Biochemist: Our target is an HNH domain-containing protein from Bacillota, possibly just one domain of it.

Its sequence is: MIKVDRSFPAPKSLEKKKSYTEEDILNQLYHDFYGKCYICGIDKLQDPEVEHLRPHKNGKYVDRKYDWKNLFLSCGHCNSIKNISKYEENIIDCCKIDSEEFISFRFIDNNVVVTERDTDNYDAVNTAELVFDVFNKKNTGMRVIKSDMRLSELKEEINAFYVALERYKEDKGIIPRRILRGFLKRSSAFAEYKRGYIRDNEDEYPELMEYISEN

The starting minibinder is: GRRILRLIDRLLERLGNRSFARRYLRTMLEEFRDEIDDPDAERRFARYLRGTVESFRRFRRRR

A model of the two together, with the target as the first chain:
Amino acid sequence: MIKVDRSFPAPKSLEKKKSYTEEDILNQLYHDFYGKCYICGIDKLQDPEVEHLRPHKNGKYVDRKYDWKNLFLSCGHCNSIKNISKYEENIIDCCKIDSEEFISFRFIDNNVVVTERDTDNYDAVNTAELVFDVFNKKNTGMRVIKSDMRLSELKEEINAFYVALERYKEDKGIIPRRILRGFLKRSSAFAEYKRGYIRDNEDEYPELMEYISEN
Amino acid sequence: GRRILRLIDRLLERLGNRSFARRYLRTMLEEFRDEIDDPDAERRFARYLRGTVESFRRFRRRR
């Protein structure tokens, strides 16, 4: 979950309060969220969904249903996993709060390790649990398959990033530096895990810290 | 520009079209989009990519 700069004004179709899935709404969300699921960080979404940060409960909360600030871009898997009472509240609004300041995102031994930095921050605690669940759902059926697919995509992104780091360590020239800048942008797939790796290894990569401070 | 794209396709074939190799090359192309039509830049990329092939092969052996 990376910081997103939501664009304004809201899409005109929301003014009608009839649909939250019109083309202008989806196009503006897709642009603002870099074509990524805001929960798992997978990019180039082919079947993007509109996710309500705060659920509207079948229109019971009509003020939430068409509220531009409550609409997020997600994949179907993450939208499905978030659809339980536990995740109705205390999820970080990544358009307001930089989640990387409150949550440690790591990929260790082919596993997602997501930890709140402060256990008294209930939003960070609950958000970290949601992010863990979308990669590690162990119930039977399609959710296991979809979680494993996302973990595999993250692994392939991290492997590409490690190759770029190897090349950078051999020669700190302009080509490897710009490639690493590309991997460390908030717009990159699973950016929080690559940026987290550099943050955790600042002593080894002090010059790369500028790429996670700037986007 | 078209020559670097042909080189990339050949390199992906040599690497068995591995997903992480494709992700690496996509990121590189995105970062160097404005330089891709420069013949001197294309030569530098080709040299760099040949060195990167060995890095992909070493990484693949560890996995």

What does the site look like?

Structural biologist: It is mostly helical. The target offers a nonpolar patch, including V163, I175, I179 and F183, bordered by acidic E153, E156 and E157 and basic R178, R181 and K185. The binder's second and third helices lie against it. All structures and binding effects here are computed rather than measured.

Biochemist: Each candidate mutates the best binder so far, our working design. Which way does affinity move with S19P+Y48F?

Structural biologist: It is predicted to stay about where it is. Proline rests against target E156 as serine does. F48 keeps tyrosine's contacts with target R167, I175, P176 and I179, including a backbone hydrogen bond with R167, so the hydroxyl seems dispensable. Neither mutation is kept.

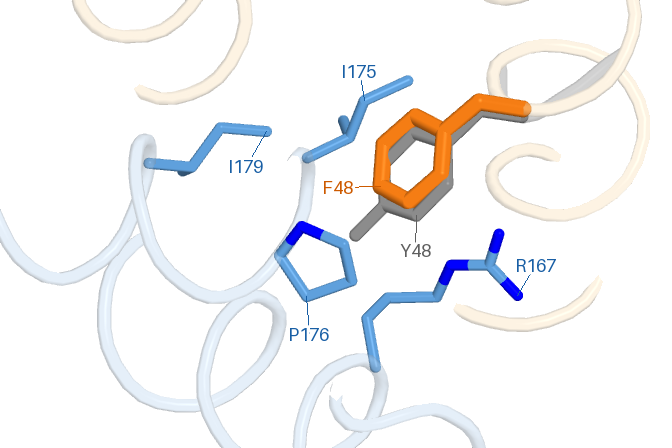
Y48F beside target R167, I175, P176 and I179, with the old side chain gray, the new one orange and target residues blue. Only one of the repeated predictions is pictured each time, with dashes for its possible hydrogen bonds; a bond that most other predictions lack is treated as absent in the text.

Biochemist: Does the E31L variant hold the target more tightly?

Structural biologist: Seemingly not; its predicted grip loosens. E31, on the binder's second helix, forms salt bridges with target R181 and K185, lies against R178 and G182, and makes a backbone hydrogen bond with R178. Leucine trades all that for a nonpolar contact with I179, apparently a poor exchange, and binder T27 loses target G182. We keep E31.

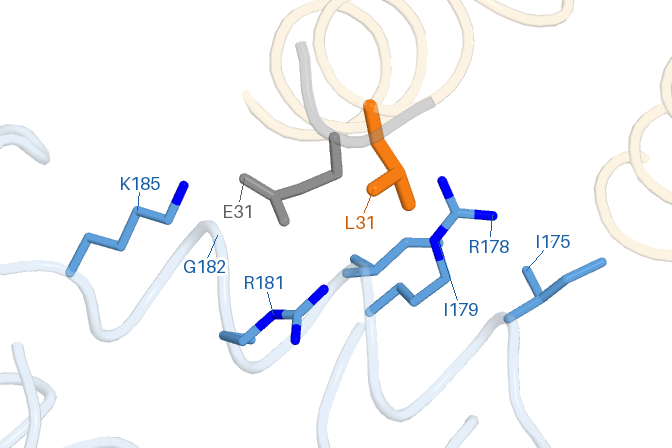
E31L among target R178, I179, R181, G182 and K185.

Biochemist: Is E31M+Y48R predicted to improve on the working design?

Structural biologist: No, it is a large step backward. M31 retains the contacts with target R178 and G182 but cannot form the salt bridges. R48, on the third helix, pairs with target D171, yet leaves I179 and brings positive charge near R167. Either mutation could contribute, and both are dropped.

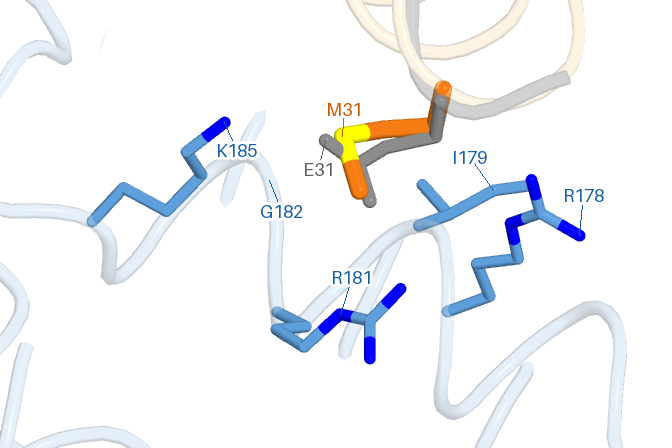
E31M with target R178, I179, R181, G182 and K185.

Biochemist: What's the likely effect of S19G?

Structural biologist: Likely no real change in predicted binding. Serine, on the second helix, leans on target E156, while glycine only grazes it. With proline also tolerated there, this side chain probably contributes little. The working design stands.

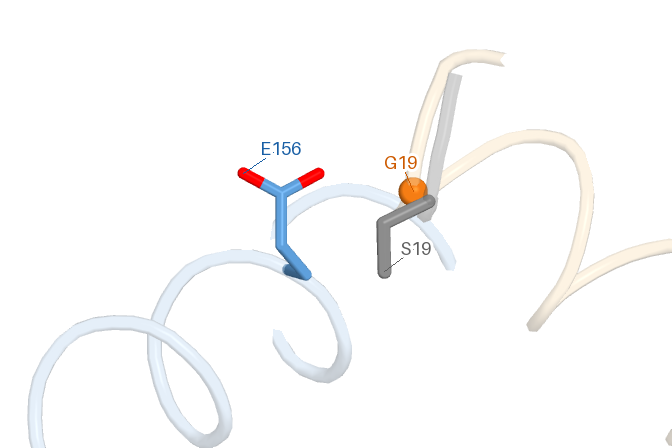
S19G next to target E156.

Biochemist: How does R23Q+R62H alter the interaction?

Structural biologist: The modelled interaction is diminished. R23, on the second helix, forms salt bridges with target E153 and E157, whereas neutral glutamine merely brushes E157. At the end of the third helix, histidine gives up R62's bridge to target E166. Binder T52 also loses its hydrogen bond to target R167. Lost charge pairing is a plausible cause, though I cannot divide it between the mutations. Neither stays.

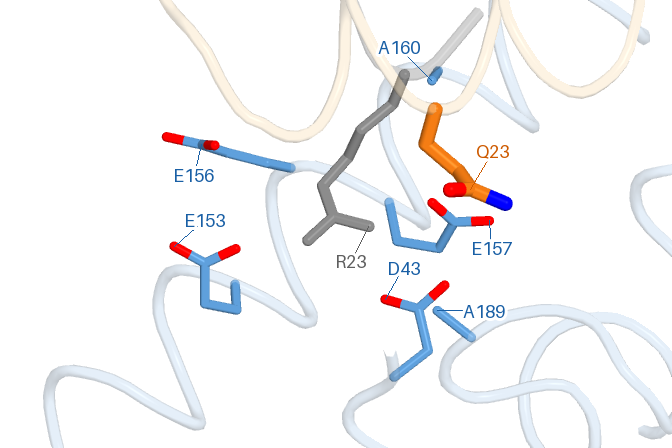
R23Q facing target E153, E156 and E157.

Biochemist: Would swapping the working design for Y48R alone improve our hit?

Structural biologist: No, the prediction is a setback. Arginine again keeps target I175 and P176 and gains a salt bridge with D171, but loses I179 and sits near the like-charged R167. Binder S55 also comes away from R167. The new bridge apparently cannot make up for an aromatic ring on this surface, so Y48 stays. The loss is smaller than with E31M+Y48R, suggesting that E31M does harm of its own there.

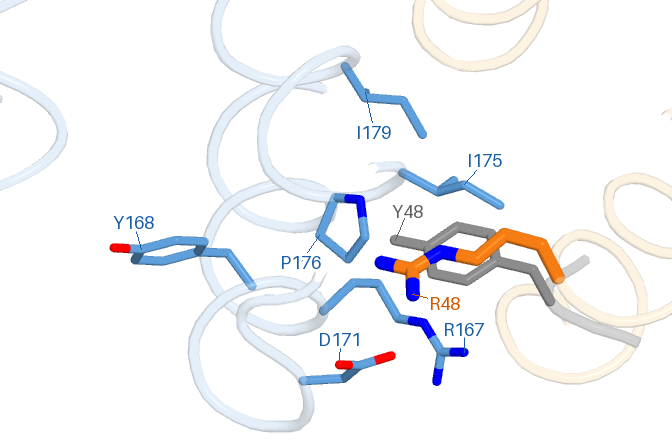
Y48R with target R167, D171, I175, P176 and I179.

Biochemist: In which direction does affinity move with F59M?

Structural biologist: Upward, by prediction. On the third helix, methionine touches the same target residues as phenylalanine: N159, Y162 and V163. Binder S55 gains a hydrogen bond to target E166. The flexible side chain may fit better than a rigid ring and let the helix settle. This candidate becomes the working design.

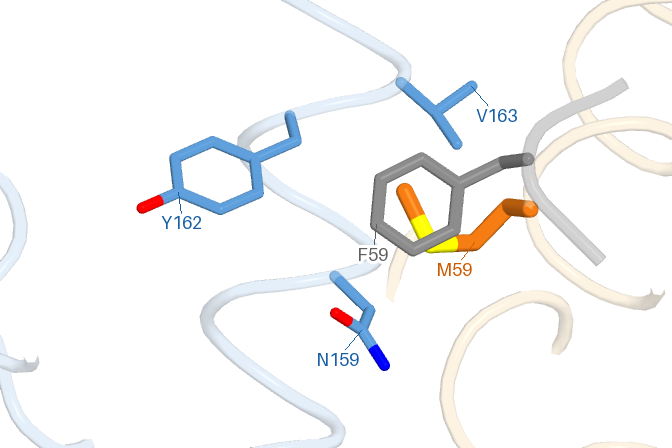
F59M against target N159, Y162 and V163.

Biochemist: Does adding T27I+F45I give a tighter hold?

Structural biologist: Seemingly not; the computed grip loosens. On the second helix, I27 keeps threonine's contacts with target G182 and F183 and adds I179. On the third, I45 hardly reaches target I175, where phenylalanine rests. Binder Y24 gains hydrogen bonds to the target backbone at A160 and A164, but binder F20 loses E156 and N159. That rearrangement may cost more than it returns, though neither mutation can be singled out. Both are dropped.

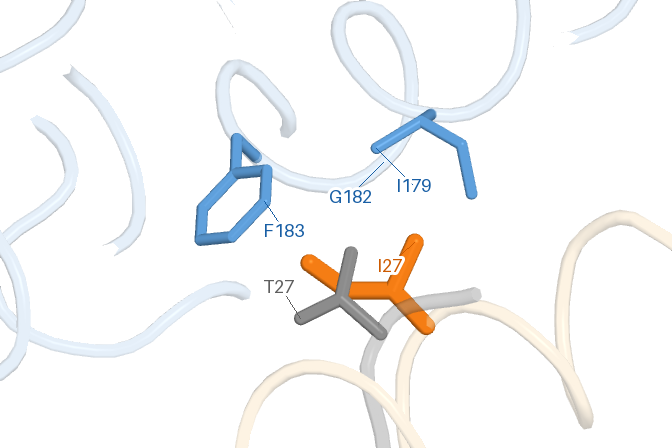
T27I beside target I179, G182 and F183.

Biochemist: Is E31A+R62I predicted to be an improvement?

Structural biologist: No, a step backward. Alanine loses the salt bridges to target R181 and K185 and only skims R178 and I179. R62 has no lasting target contact in the current working design, and isoleucine makes none either. That points toward E31A without isolating it. We keep neither.

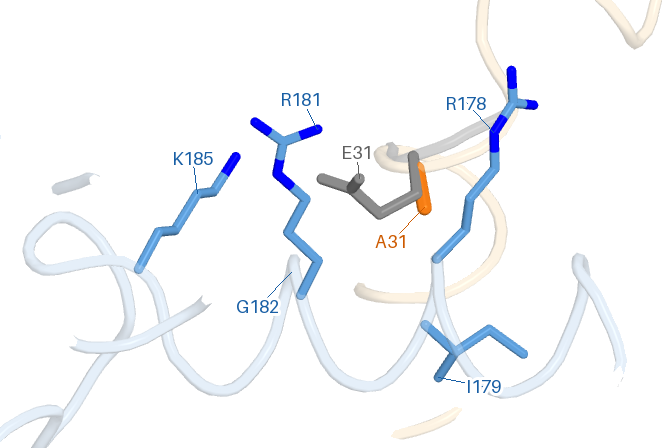
E31A with target R178, I179, R181 and K185.

Biochemist: What should we expect from E31Y?

Structural biologist: A large loss in predicted binding. The tyrosine cannot be placed reliably, so its contacts are uncertain. It removes the charge that pairs with target R181 and K185, and its bulk may be hard to accommodate. Glutamate stays.

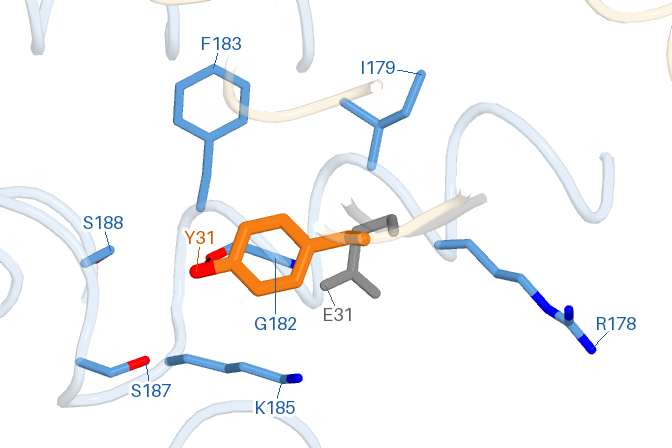
E31Y near target R178, G182, F183 and K185.

Biochemist: Tell me how M59L alters the interaction.

Structural biologist: It is diminished in the prediction. Leucine keeps target N159 and V163 but misses Y162. Binder S19 and F20 also lose target E156, although Y24 and F32 pick up target A160 and I179, respectively. Leucine is perhaps too short and branched; methionine may combine phenylalanine's reach with a more adaptable shape. We retain M59.

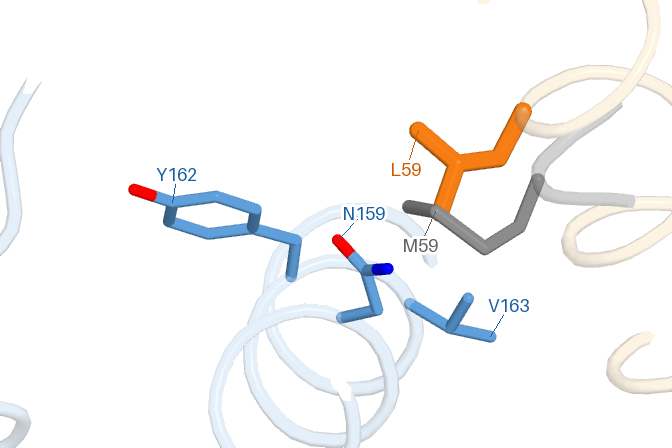
M59L beside target N159, Y162 and V163.

Biochemist: Would switching to Y24F improve our hit?

Structural biologist: No, it is a predicted setback. On the second helix, the ring still lies against target V163, A164, I179 and F183, and adds A160. Other nonpolar contacts appear nearby, while binder S19 and F20 lose target E156. The hydroxyl has no steady hydrogen bond to the target in the working design, so the contacts do not clearly explain the loss. Y24 remains.

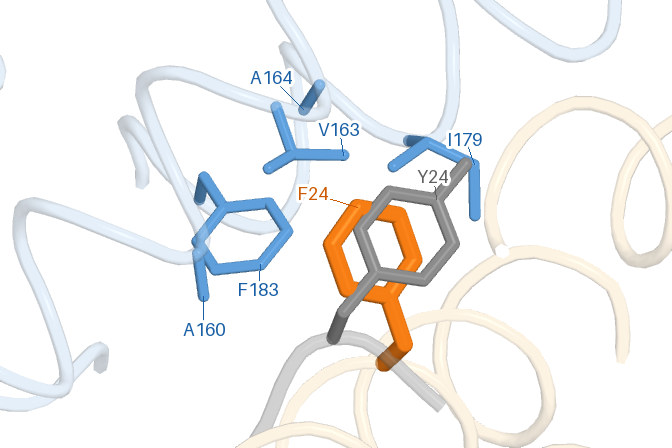
Y24F among target A160, V163, A164, I179 and F183.

Biochemist: Where does affinity go with R23D?

Structural biologist: Sharply downward, as computed. The salt bridges to target E153 and E157 vanish, and aspartate puts a negative charge beside E157. Binder F20 also loses its contact with target V163 and its backbone hydrogen bond with E156. Turning attraction into repulsion would explain why this fares worse than the candidate carrying neutral glutamine. We keep R23.

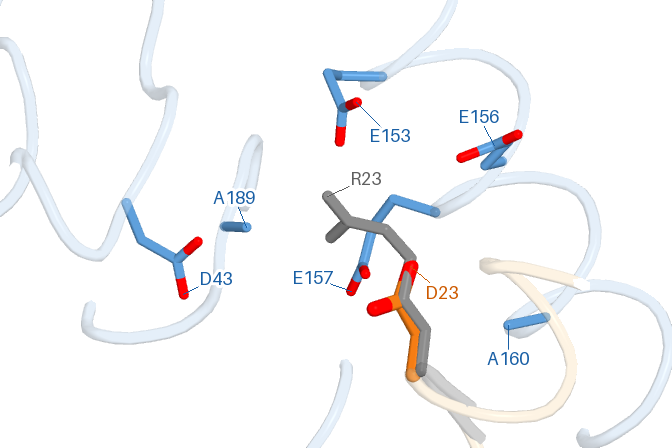
R23D facing target E153, E156 and E157.

Biochemist: Does T52D+F56I hold on more tightly?

Structural biologist: Seemingly not; its modelled grip is far looser. Both sit on the third helix. D52 replaces threonine's hydrogen bond to target R167 with a salt bridge, and I56 still touches V163, as phenylalanine does. However, binder S55 loses its hydrogen bond to target E166, and M59 loses target N159. Stripping water from aspartate or removing the broad ring could be costly, but the contacts do not fully explain so large a drop. Neither is carried forward.

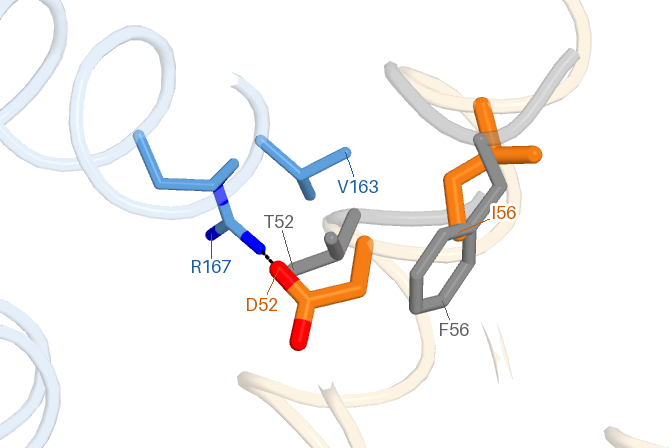
T52D+F56I with target V163 and R167.

Biochemist: Is A21V+F45L predicted to beat the working design?

Structural biologist: Yes, it is an improvement. Neither alanine nor valine at position 21, on the second helix, touches the target consistently, and L45 only grazes target I175, where F45 makes fuller contact. The interface therefore does not explain the gain. Better packing within the binder is possible, but neither mutation can take the credit alone. Both enter the working design.

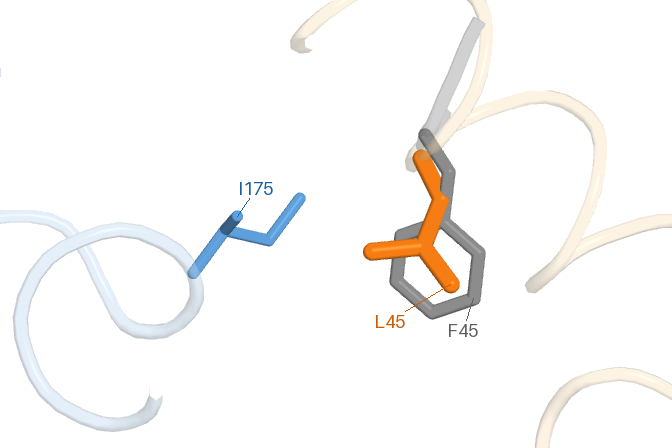
F45L next to target I175.

Biochemist: What's the likely effect of E13R+L15F?

Structural biologist: No real change in expected binding. Both positions are on the first helix and lack steady target contacts before and after, which may be why a charge reversal and a larger side chain are tolerated. Binder S19 gains a backbone hydrogen bond with target E156, without evident benefit. Neither mutation is kept.

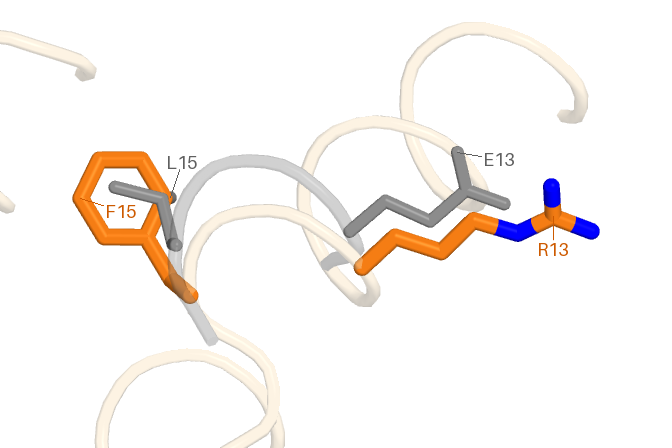
E13R+L15F, with no target residue close enough to be drawn.

Biochemist: Which design comes out best overall?

Structural biologist: The one carrying A21V+F45L+F59M. It is predicted to bind far better than the start, and its interface is modelled with confidence.

Its sequence is: GRRILRLIDRLLERLGNRSFVRRYLRTMLEEFRDEIDDPDAERRLARYLRGTVESFRRMRRRR

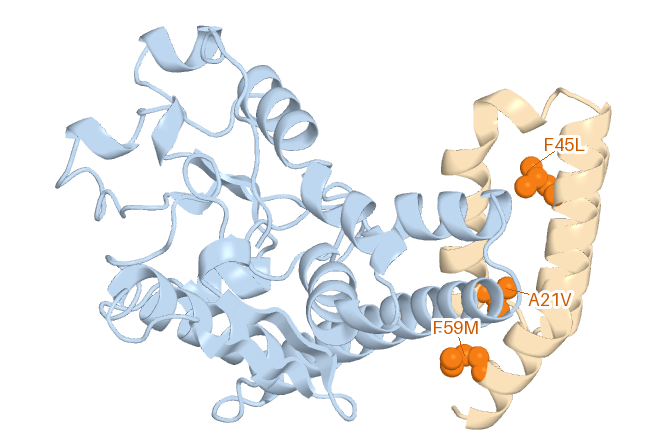
The whole final complex, with the target pale blue, the binder pale orange and the A21V+F45L+F59M side chains as orange spheres.

Biochemist: So what does this target want from a binder?

Structural biologist: The predictions favor a nonpolar center flanked by matching charges. On the binder, that means arginine at 23 for target E153 and E157, and glutamate at 31 for target R181 and K185. Across the nonpolar patch they favor tyrosine over phenylalanine at 24, either of those rings at 48, and methionine over phenylalanine or leucine at 59. Binder F20, M28 and F32 also cover this surface, though no candidate varies them.

Valine at 21 and leucine at 45 are favored as a pair. T27, T52 and F56 seem worth keeping, on evidence from paired mutations only, while positions 13, 15 and 19 look tolerant. The predictions argue against removing the charge at 31, neutralizing or reversing it at 23, and putting arginine at 48 beside target R167. They also favor judging the whole fit, since an added salt bridge or nonpolar contact can accompany weaker predicted binding.